A binder for this site on a thiol-disulfide isomerase/thioredoxin from Micromonosporaceae had to cover two chemically different surfaces. One was the largely nonpolar stretch of F34, C35, A36 and P37. The other mixed the charges of D61, E63, D67, R70 and E73 with the hydrophobic L66, next to a loop that offered backbone hydrogen bonds at G75 and T77.

Target sequence: MADSVVGEGLDRALLERLGVEPGRVTLLQFSTAFCAPCRAVRRISAEVAALLPEVRHVEVDAESHLDEVRALEIGRTPTLLILDAGGRVTRRATGVPTKPQLIAALAGLLAA

The starting binder was a 73-residue miniprotein: MKKFKKIKLSPAEKKIFLKKLKKILKRLKKAKNKKEFALIANIAQNMIDYAEGDEKEIEEVAEKILKVIKKKQ

In silico complex, binder last:
Amino acid sequence: MADSVVGEGLDRALLERLGVEPGRVTLLQFSTAFCAPCRAVRRISAEVAALLPEVRHVEVDAESHLDEVRALEIGRTPTLLILDAGGRVTRRATGVPTKPQLIAALAGLLAA
Amino acid sequence: MKKFKKIKLSPAEKKIFLKKLKKILKRLKKAKNKKEFALIANIAQNMIDYAEGDEKEIEEVAEKILKVIKKKQ
């Protein structure tokens, strides 16, 4: 019922507004414009998505999506959510992860 | 965690930044409860922390945002 169903902030319409496609693991990044740590997360996430075809990186401009920020309770930027293929949030991280940390988090999900 | 410098904006980027600051100021003033205000304030604070607005109008709007956050928190 949680993140992959209508209601509690992760309904299908919300995911579609953010450009999240079902059927793939998504690195959903919330950023503000002109943000150096956001650029670092973008670079790391893009590199990981290039290595893992099952993984898609989607970046959302937080100041242009404040209703979605509220619904997902995004408390700072950058914030990175890892969504499974059903659109359920499995992990939240603020700040800039290392590439090995991100790969390790995804490996557990992809192996399941 | 690495320290990140504020981004210095081109003239075109300053116009975009100013528009975004004005929009979030409007949303901040219209927040209906403490939770909504806090989330919007955090995003607005991030915008101000990460980019350098070296222009009078940008500085004025950013200052208004910070005053609203201080008074309402």

All structures and binding outcomes described here were computed by a model, and none was measured. Each step applied script-chosen replacements to the baseline, the best design up to that point.

The first step made F4Y/I7L/F17S/R27L. Binder F4 had rested on target A36, P37, A40 and V96, I7 on the target's F34–A36 stretch and R39, and F17 on target F34, while R27 touched target L66 and paired with D67. Predicted binding was much weaker. The model found no reliable placement for the variant, and the loss could not be assigned to any one replacement.

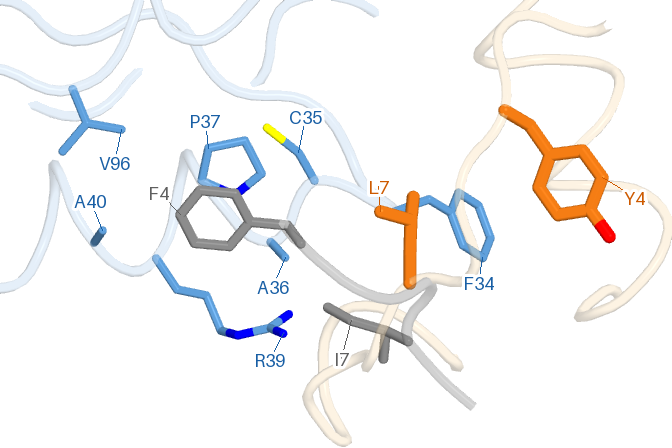
Binder I7L and F4Y near target F34, A36, P37 and V96, with old side chains in gray, new ones in orange and target residues in blue. Here and below, any dashes link polar atoms that lie close in one sampled model; the discussion ignores those that don't recur across predictions.

Step 2, E13P, changed a residue in the binder's first helix that lay against target F34. The modelled interaction became far weaker, with no dependable bound structure. Proline lacks a backbone NH and may have disturbed the helix, though losing the glutamate side chain could also have mattered.

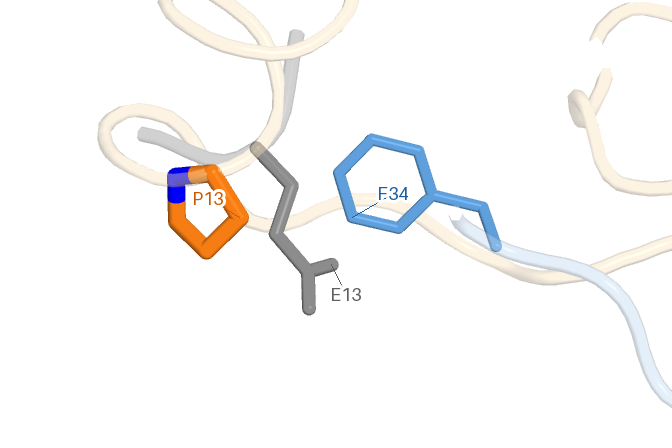
Binder E13P, overlaid on the baseline pose, beside target F34.

Y50S followed in step 3. The tyrosine, in the binder's second helix, had contacted target C35, P37 and T77 and formed a hydrogen bond to the T77 backbone. Predicted affinity fell sharply, and the binder's position became uncertain. Serine retains a hydroxyl but probably could neither fill the ring's space nor reach that backbone.

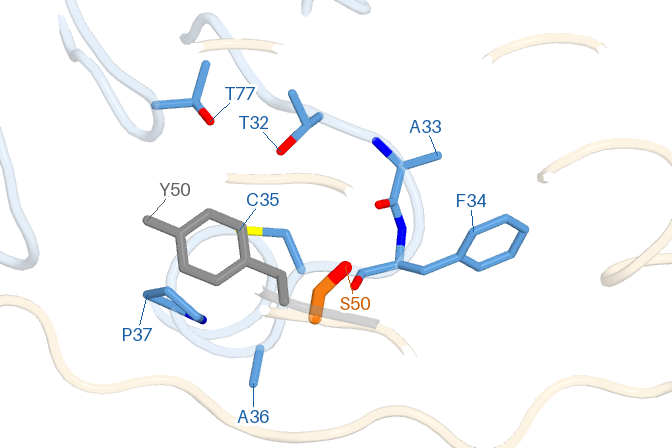
Binder Y50S, overlaid on the baseline pose, with target C35, P37 and T77.

In step 4, K20M replaced a first-helix lysine that touched target A33 and E63 and formed salt bridges with D61 and E63. Predicted binding was much weaker, and no convincing complex emerged. Methionine is similar in length but neutral, which suggested that this acidic patch needed a positive partner.

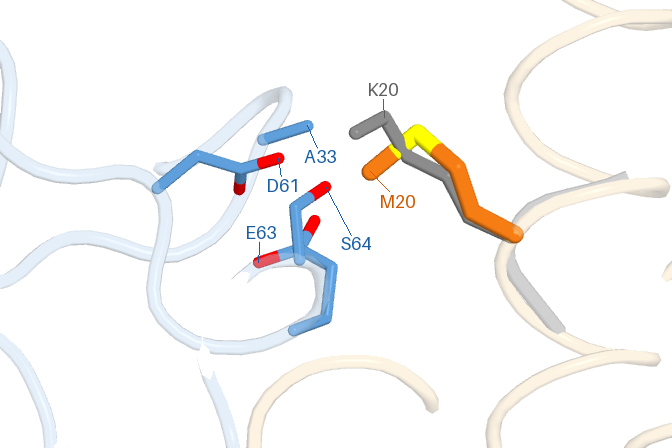
Binder K20M, overlaid on the baseline pose, near target A33, D61 and E63.

Step 5 combined F4K/I7V/L39I/I43W. Binder F4 and I7 had covered the patch around target A36, while in the second helix L39 lay on target R70 and E73, and I43 on target A62 and R76. The modelled interaction weakened greatly. The binder shifted, leaving K4 grazing target P37, V7 without a stable partner and I39 on target G75. Binder W43 spread over target T32, A62, E63, L66 and T77. Its bulk or the loss of the ring at position 4 may have driven the move, but neither was isolated.

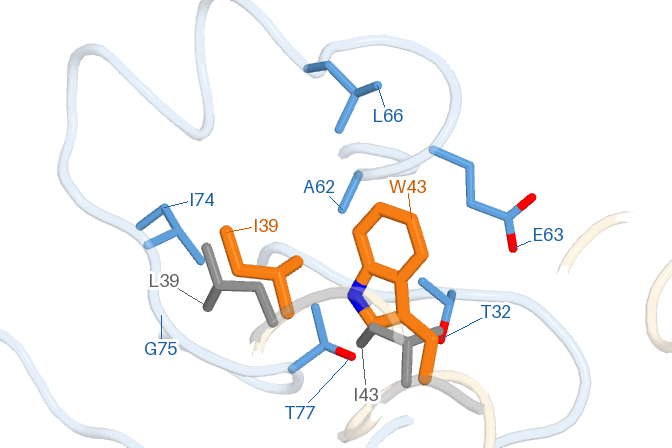
Binder I43W and L39I with target A62, L66, G75 and T77, the old binder overlaid on the new pose.

Step 6 made I7V alone, in the binder's N-terminal loop, where isoleucine had contacted target F34, C35, A36 and R39. Predicted affinity was higher, and the variant became the baseline. Valine kept the same partners, so the contacts did not explain the gain. A smaller side chain that still branched at the beta carbon may have fitted more easily.

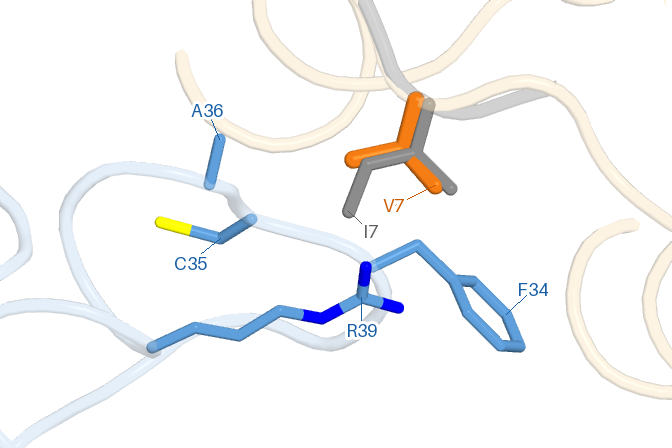
Binder I7V against target F34, C35, A36 and R39.

M47K, in step 7, changed a second-helix methionine that sat against target T32 and E63. Predicted binding weakened markedly. The lysine formed a salt bridge with target E63, hydrogen-bonded to the A33 backbone and touched F34, but the binder moved and its V7 left target F34, C35 and A36. The new polar contacts apparently did not make up for the lost nonpolar packing.

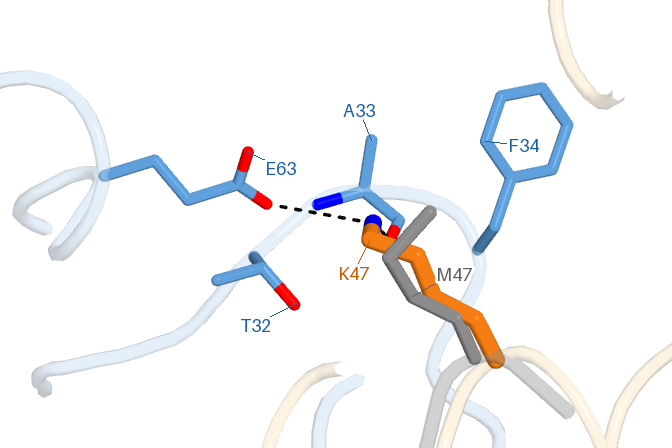
Binder M47K with target T32, A33, F34 and E63, the old binder overlaid on the new pose.

Step 8 introduced L9M/F17L/Y50R/A51S. Binder L9 and F17 had leaned on target F34, A51 had only brushed it, and Y50 had joined target C35, P37 and the T77 backbone. Predicted affinity was far lower, and the model could not place the binder with confidence. Removing Y50 was a plausible cause given step 3, although the other replacements could have contributed.

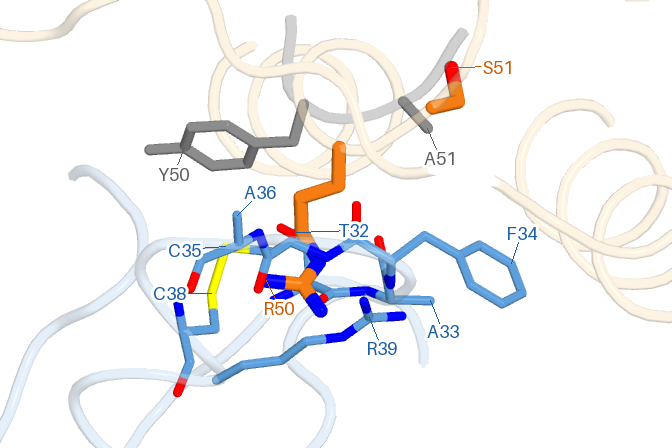
Binder Y50R and A51S, overlaid on the baseline pose, near target F34, C35 and A36.

In step 9 the replacements were E13F/K35F/N46D/Y50L. Binder E13 had touched target F34, K35 had paired with target E73, and both N46 and Y50 had hydrogen-bonded to target T77. The modelled interaction was much weaker. In a shifted pose, binder D46 and L50 lay on target F34, F13 had no lasting contact, and F35 touched target E73 without a salt bridge. Binder F4 also left target P37, A40 and V96. Losing the T77 bonds may have helped unseat the binder.

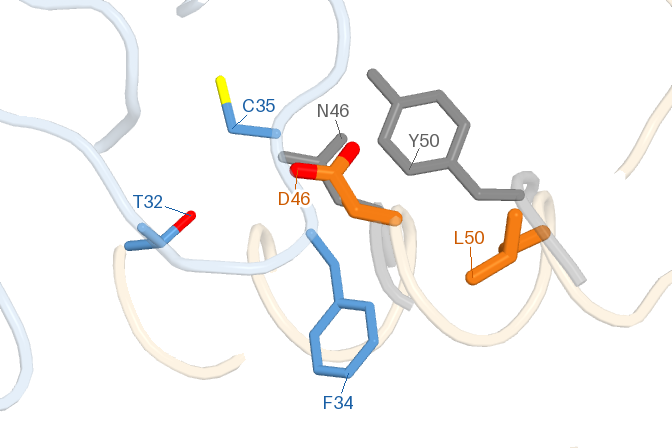
Binder Y50L and N46D with target T32, F34 and C35, the old binder overlaid on the new pose.

Step 10, N42F, replaced a second-helix asparagine that hydrogen-bonded to the backbone of target G75. A large drop in predicted affinity followed. The ring lay against G75 but could not form that bond. Binder I24, R27 and K35 also lost their respective links to target L66, D67 and E73, suggesting that the added bulk disturbed the surrounding interface.

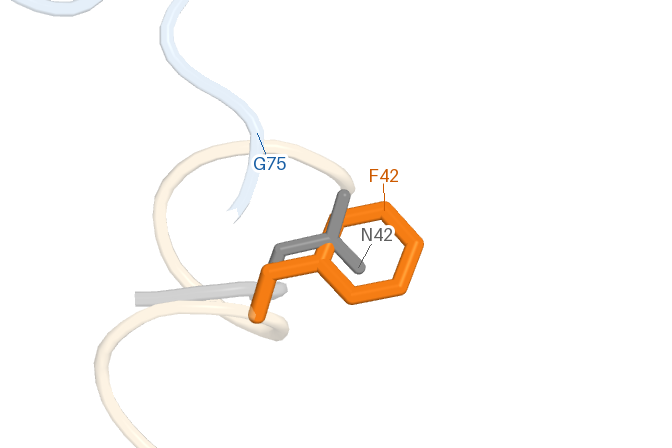
Binder N42F beside target G75.

F4M was tested in step 11, at the loop residue whose ring covered target A36, P37, A40 and V96. Predicted binding was far weaker. Methionine retained only the P37 contact, so a flexible hydrophobic chain seemed a poor substitute for a broad, flat ring on this patch.

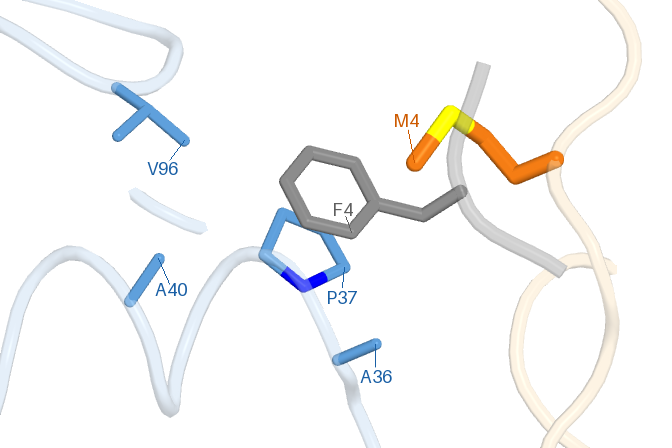
Binder F4M with target A36, P37, A40 and V96.

Step 12 made F17K, where the binder's first-helix phenylalanine had met target F34. The modelled interaction weakened substantially. Lysine still touched F34, and binder L39 gained contacts, but binder V7 and E13 lost theirs with F34. The original ring probably helped organize the group of side chains around that target residue.

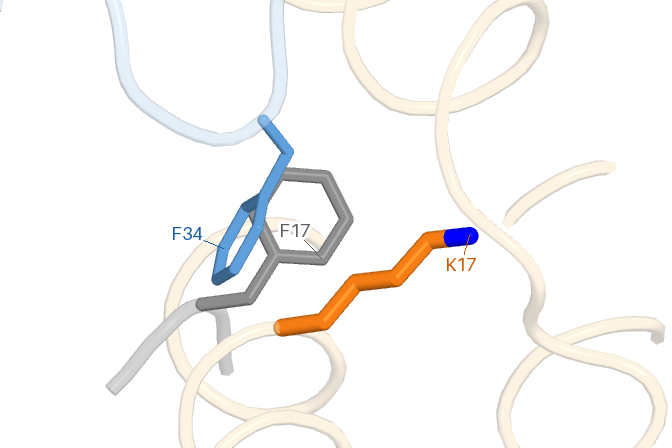
Binder F17K beside target F34.

In step 13, E13R reversed the charge of another binder residue lying on target F34. Predicted affinity was much lower, and no trustworthy pose was obtained. Arginine suits helices, so helix breaking could not account for both this result and E13P. The glutamate itself seemed to matter, perhaps by balancing nearby binder lysines, but its contact with F34 did not establish why.

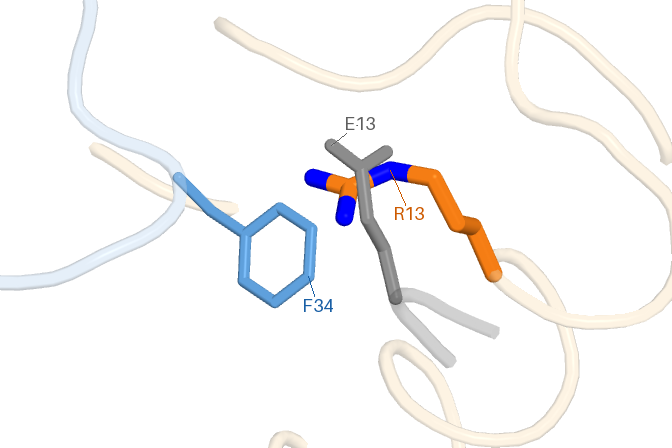
Binder E13R beside target F34.

Step 14, N33D, altered a residue in the loop before the binder's second helix that had no consistent target contact. The modelled interaction became stronger, and the replacement joined I7V in the baseline. The aspartate formed a salt bridge with target R70, probably adding attraction at the rim with almost no change in size.

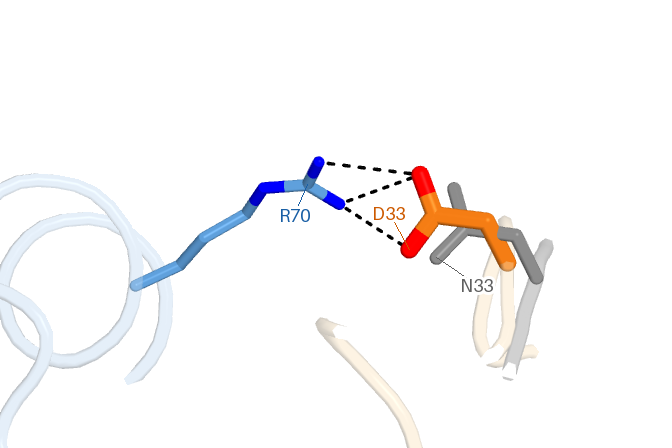
Binder N33D with target R70.

I24L, in step 15, exchanged a first-helix residue resting on target L66 for its isomer. Predicted binding was much weaker. Leucine lost L66 and only skimmed target E63, while binder I43 lost contact with target E63 and R76. The position of the side-chain branch appeared to matter even at equal size and similar hydrophobicity.

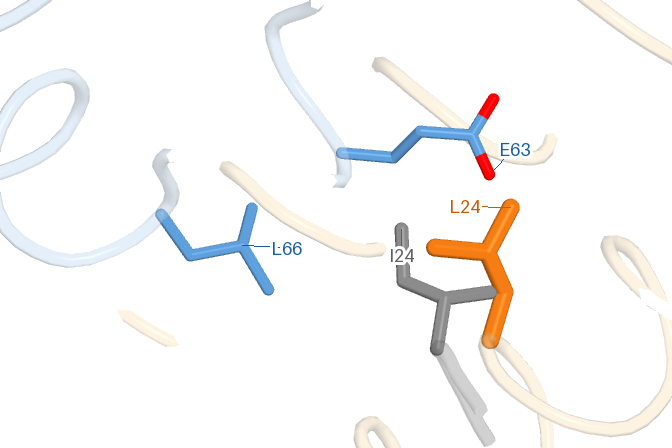
Binder I24L near target E63 and L66.

Step 16 combined L9Q/R27Y/E36I/Y50F. Binder L9 had touched target F34, R27 and E36 had formed salt bridges with target D67 and R70 respectively, and Y50 had bonded to the target's T77 backbone. Predicted affinity dropped steeply, with no reliable docked structure. The variant gave up charge pairs, a nonpolar side chain and the tyrosine hydroxyl together, so their separate costs remained unknown.

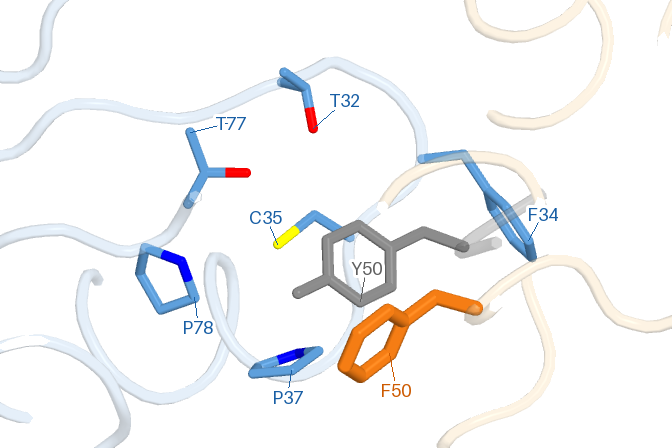
Binder Y50F with target C35, P37 and T77.

Step 17 made M1Q/F4Y/L39F/A62K. Binder M1 and A62, the latter in the third helix, had no regular target contacts. Binder F4 had covered target A36, P37, A40 and V96, and L39 had touched target R70 and E73. Predicted binding was stronger, and all four replacements entered the baseline. Binder Y4 kept the old ring's partners, F39 extended its reach to target I74 and G75, and Q1 and K62 stayed clear of the target. Binder I43 gained target L66 and V69 but lost R76, while binder E36 lost its salt bridge to target R70 and approached the like-charged D67. The wider packing of F39 was a plausible source of the gain, though it was not tested alone.

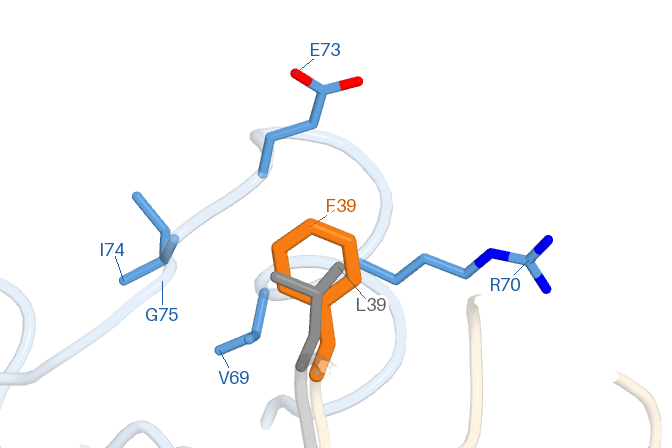
Binder L39F with target V69, R70, E73, I74 and G75.

In step 18, V7L replaced the binder valine lodged against target F34, C35, A36 and R39. Predicted affinity was lower. The pose shifted, leucine kept only a marginal contact with target R39, and binder Y4 lost target V96. Since isoleucine and valine had both made the full set of contacts, this spot appeared to prefer beta branching.

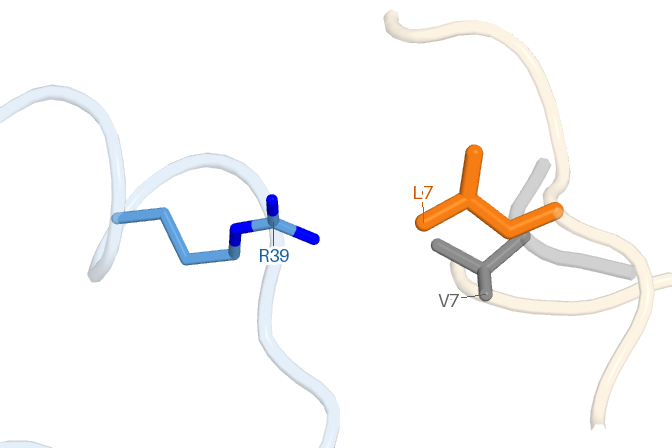
Binder V7L beside target R39, the old binder overlaid on the new pose.

Step 19, Q1N, shortened the binder's N-terminal residue, which had no persistent contact with the target. Predicted binding was essentially unchanged, and the baseline was retained. Asparagine also made no stable contact, consistent with a position outside the interface.

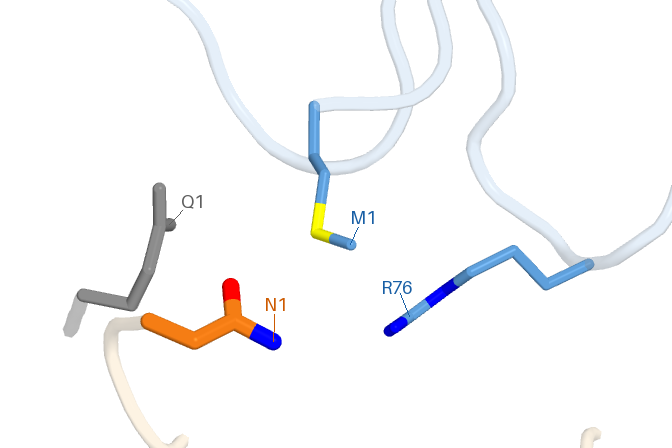
Binder Q1N with target M1 and R76.

The best design was therefore that of step 17, carrying M1Q/F4Y/I7V/N33D/L39F/A62K. Its predicted binding was far stronger than that of the starting binder, and its interface was modelled with confidence.

Final sequence: QKKYKKVKLSPAEKKIFLKKLKKILKRLKKAKDKKEFAFIANIAQNMIDYAEGDEKEIEEVKEKILKVIKKKQ

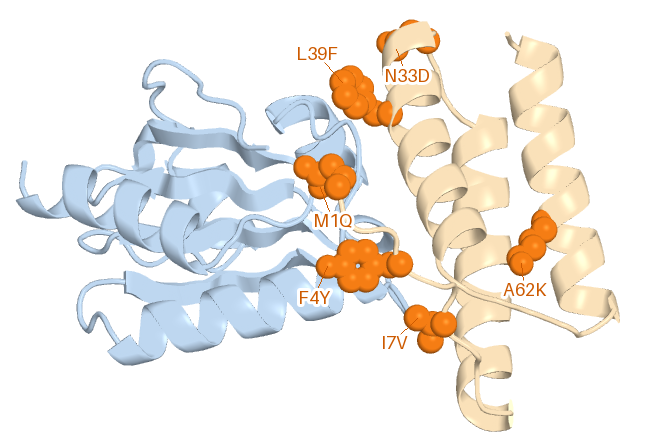
The final complex, with the target in pale blue, the binder in pale orange and side chains that differ from the start as orange spheres.

On the target's nonpolar stretch, the predictions favored an aromatic ring at binder position 4 and a beta-branched residue at 7, preferably valine. They also favored keeping binder E13 and F17 against target F34, and Y50 spanning target C35, P37 and T77. Across the middle, the preferred binder residues were isoleucine at 24 on target L66, methionine at 47 on target T32 and E63, and asparagine at 42 for the target's G75 backbone.

On the charged surface, the predictions favored a lysine at binder position 20 for target D61 and E63, and an aspartate at 33 for target R70. Binder R27, K35, F39, I43 and N46 also belonged to the best interface, but were varied only in combinations. The changes to avoid, according to the model, were removing the rings at binder positions 4, 17 or 50, neutralizing K20, placing proline or arginine at 13, lysine at 47 or a bulky ring at 42, and treating leucine as interchangeable with the beta-branched residues at 7 and 24.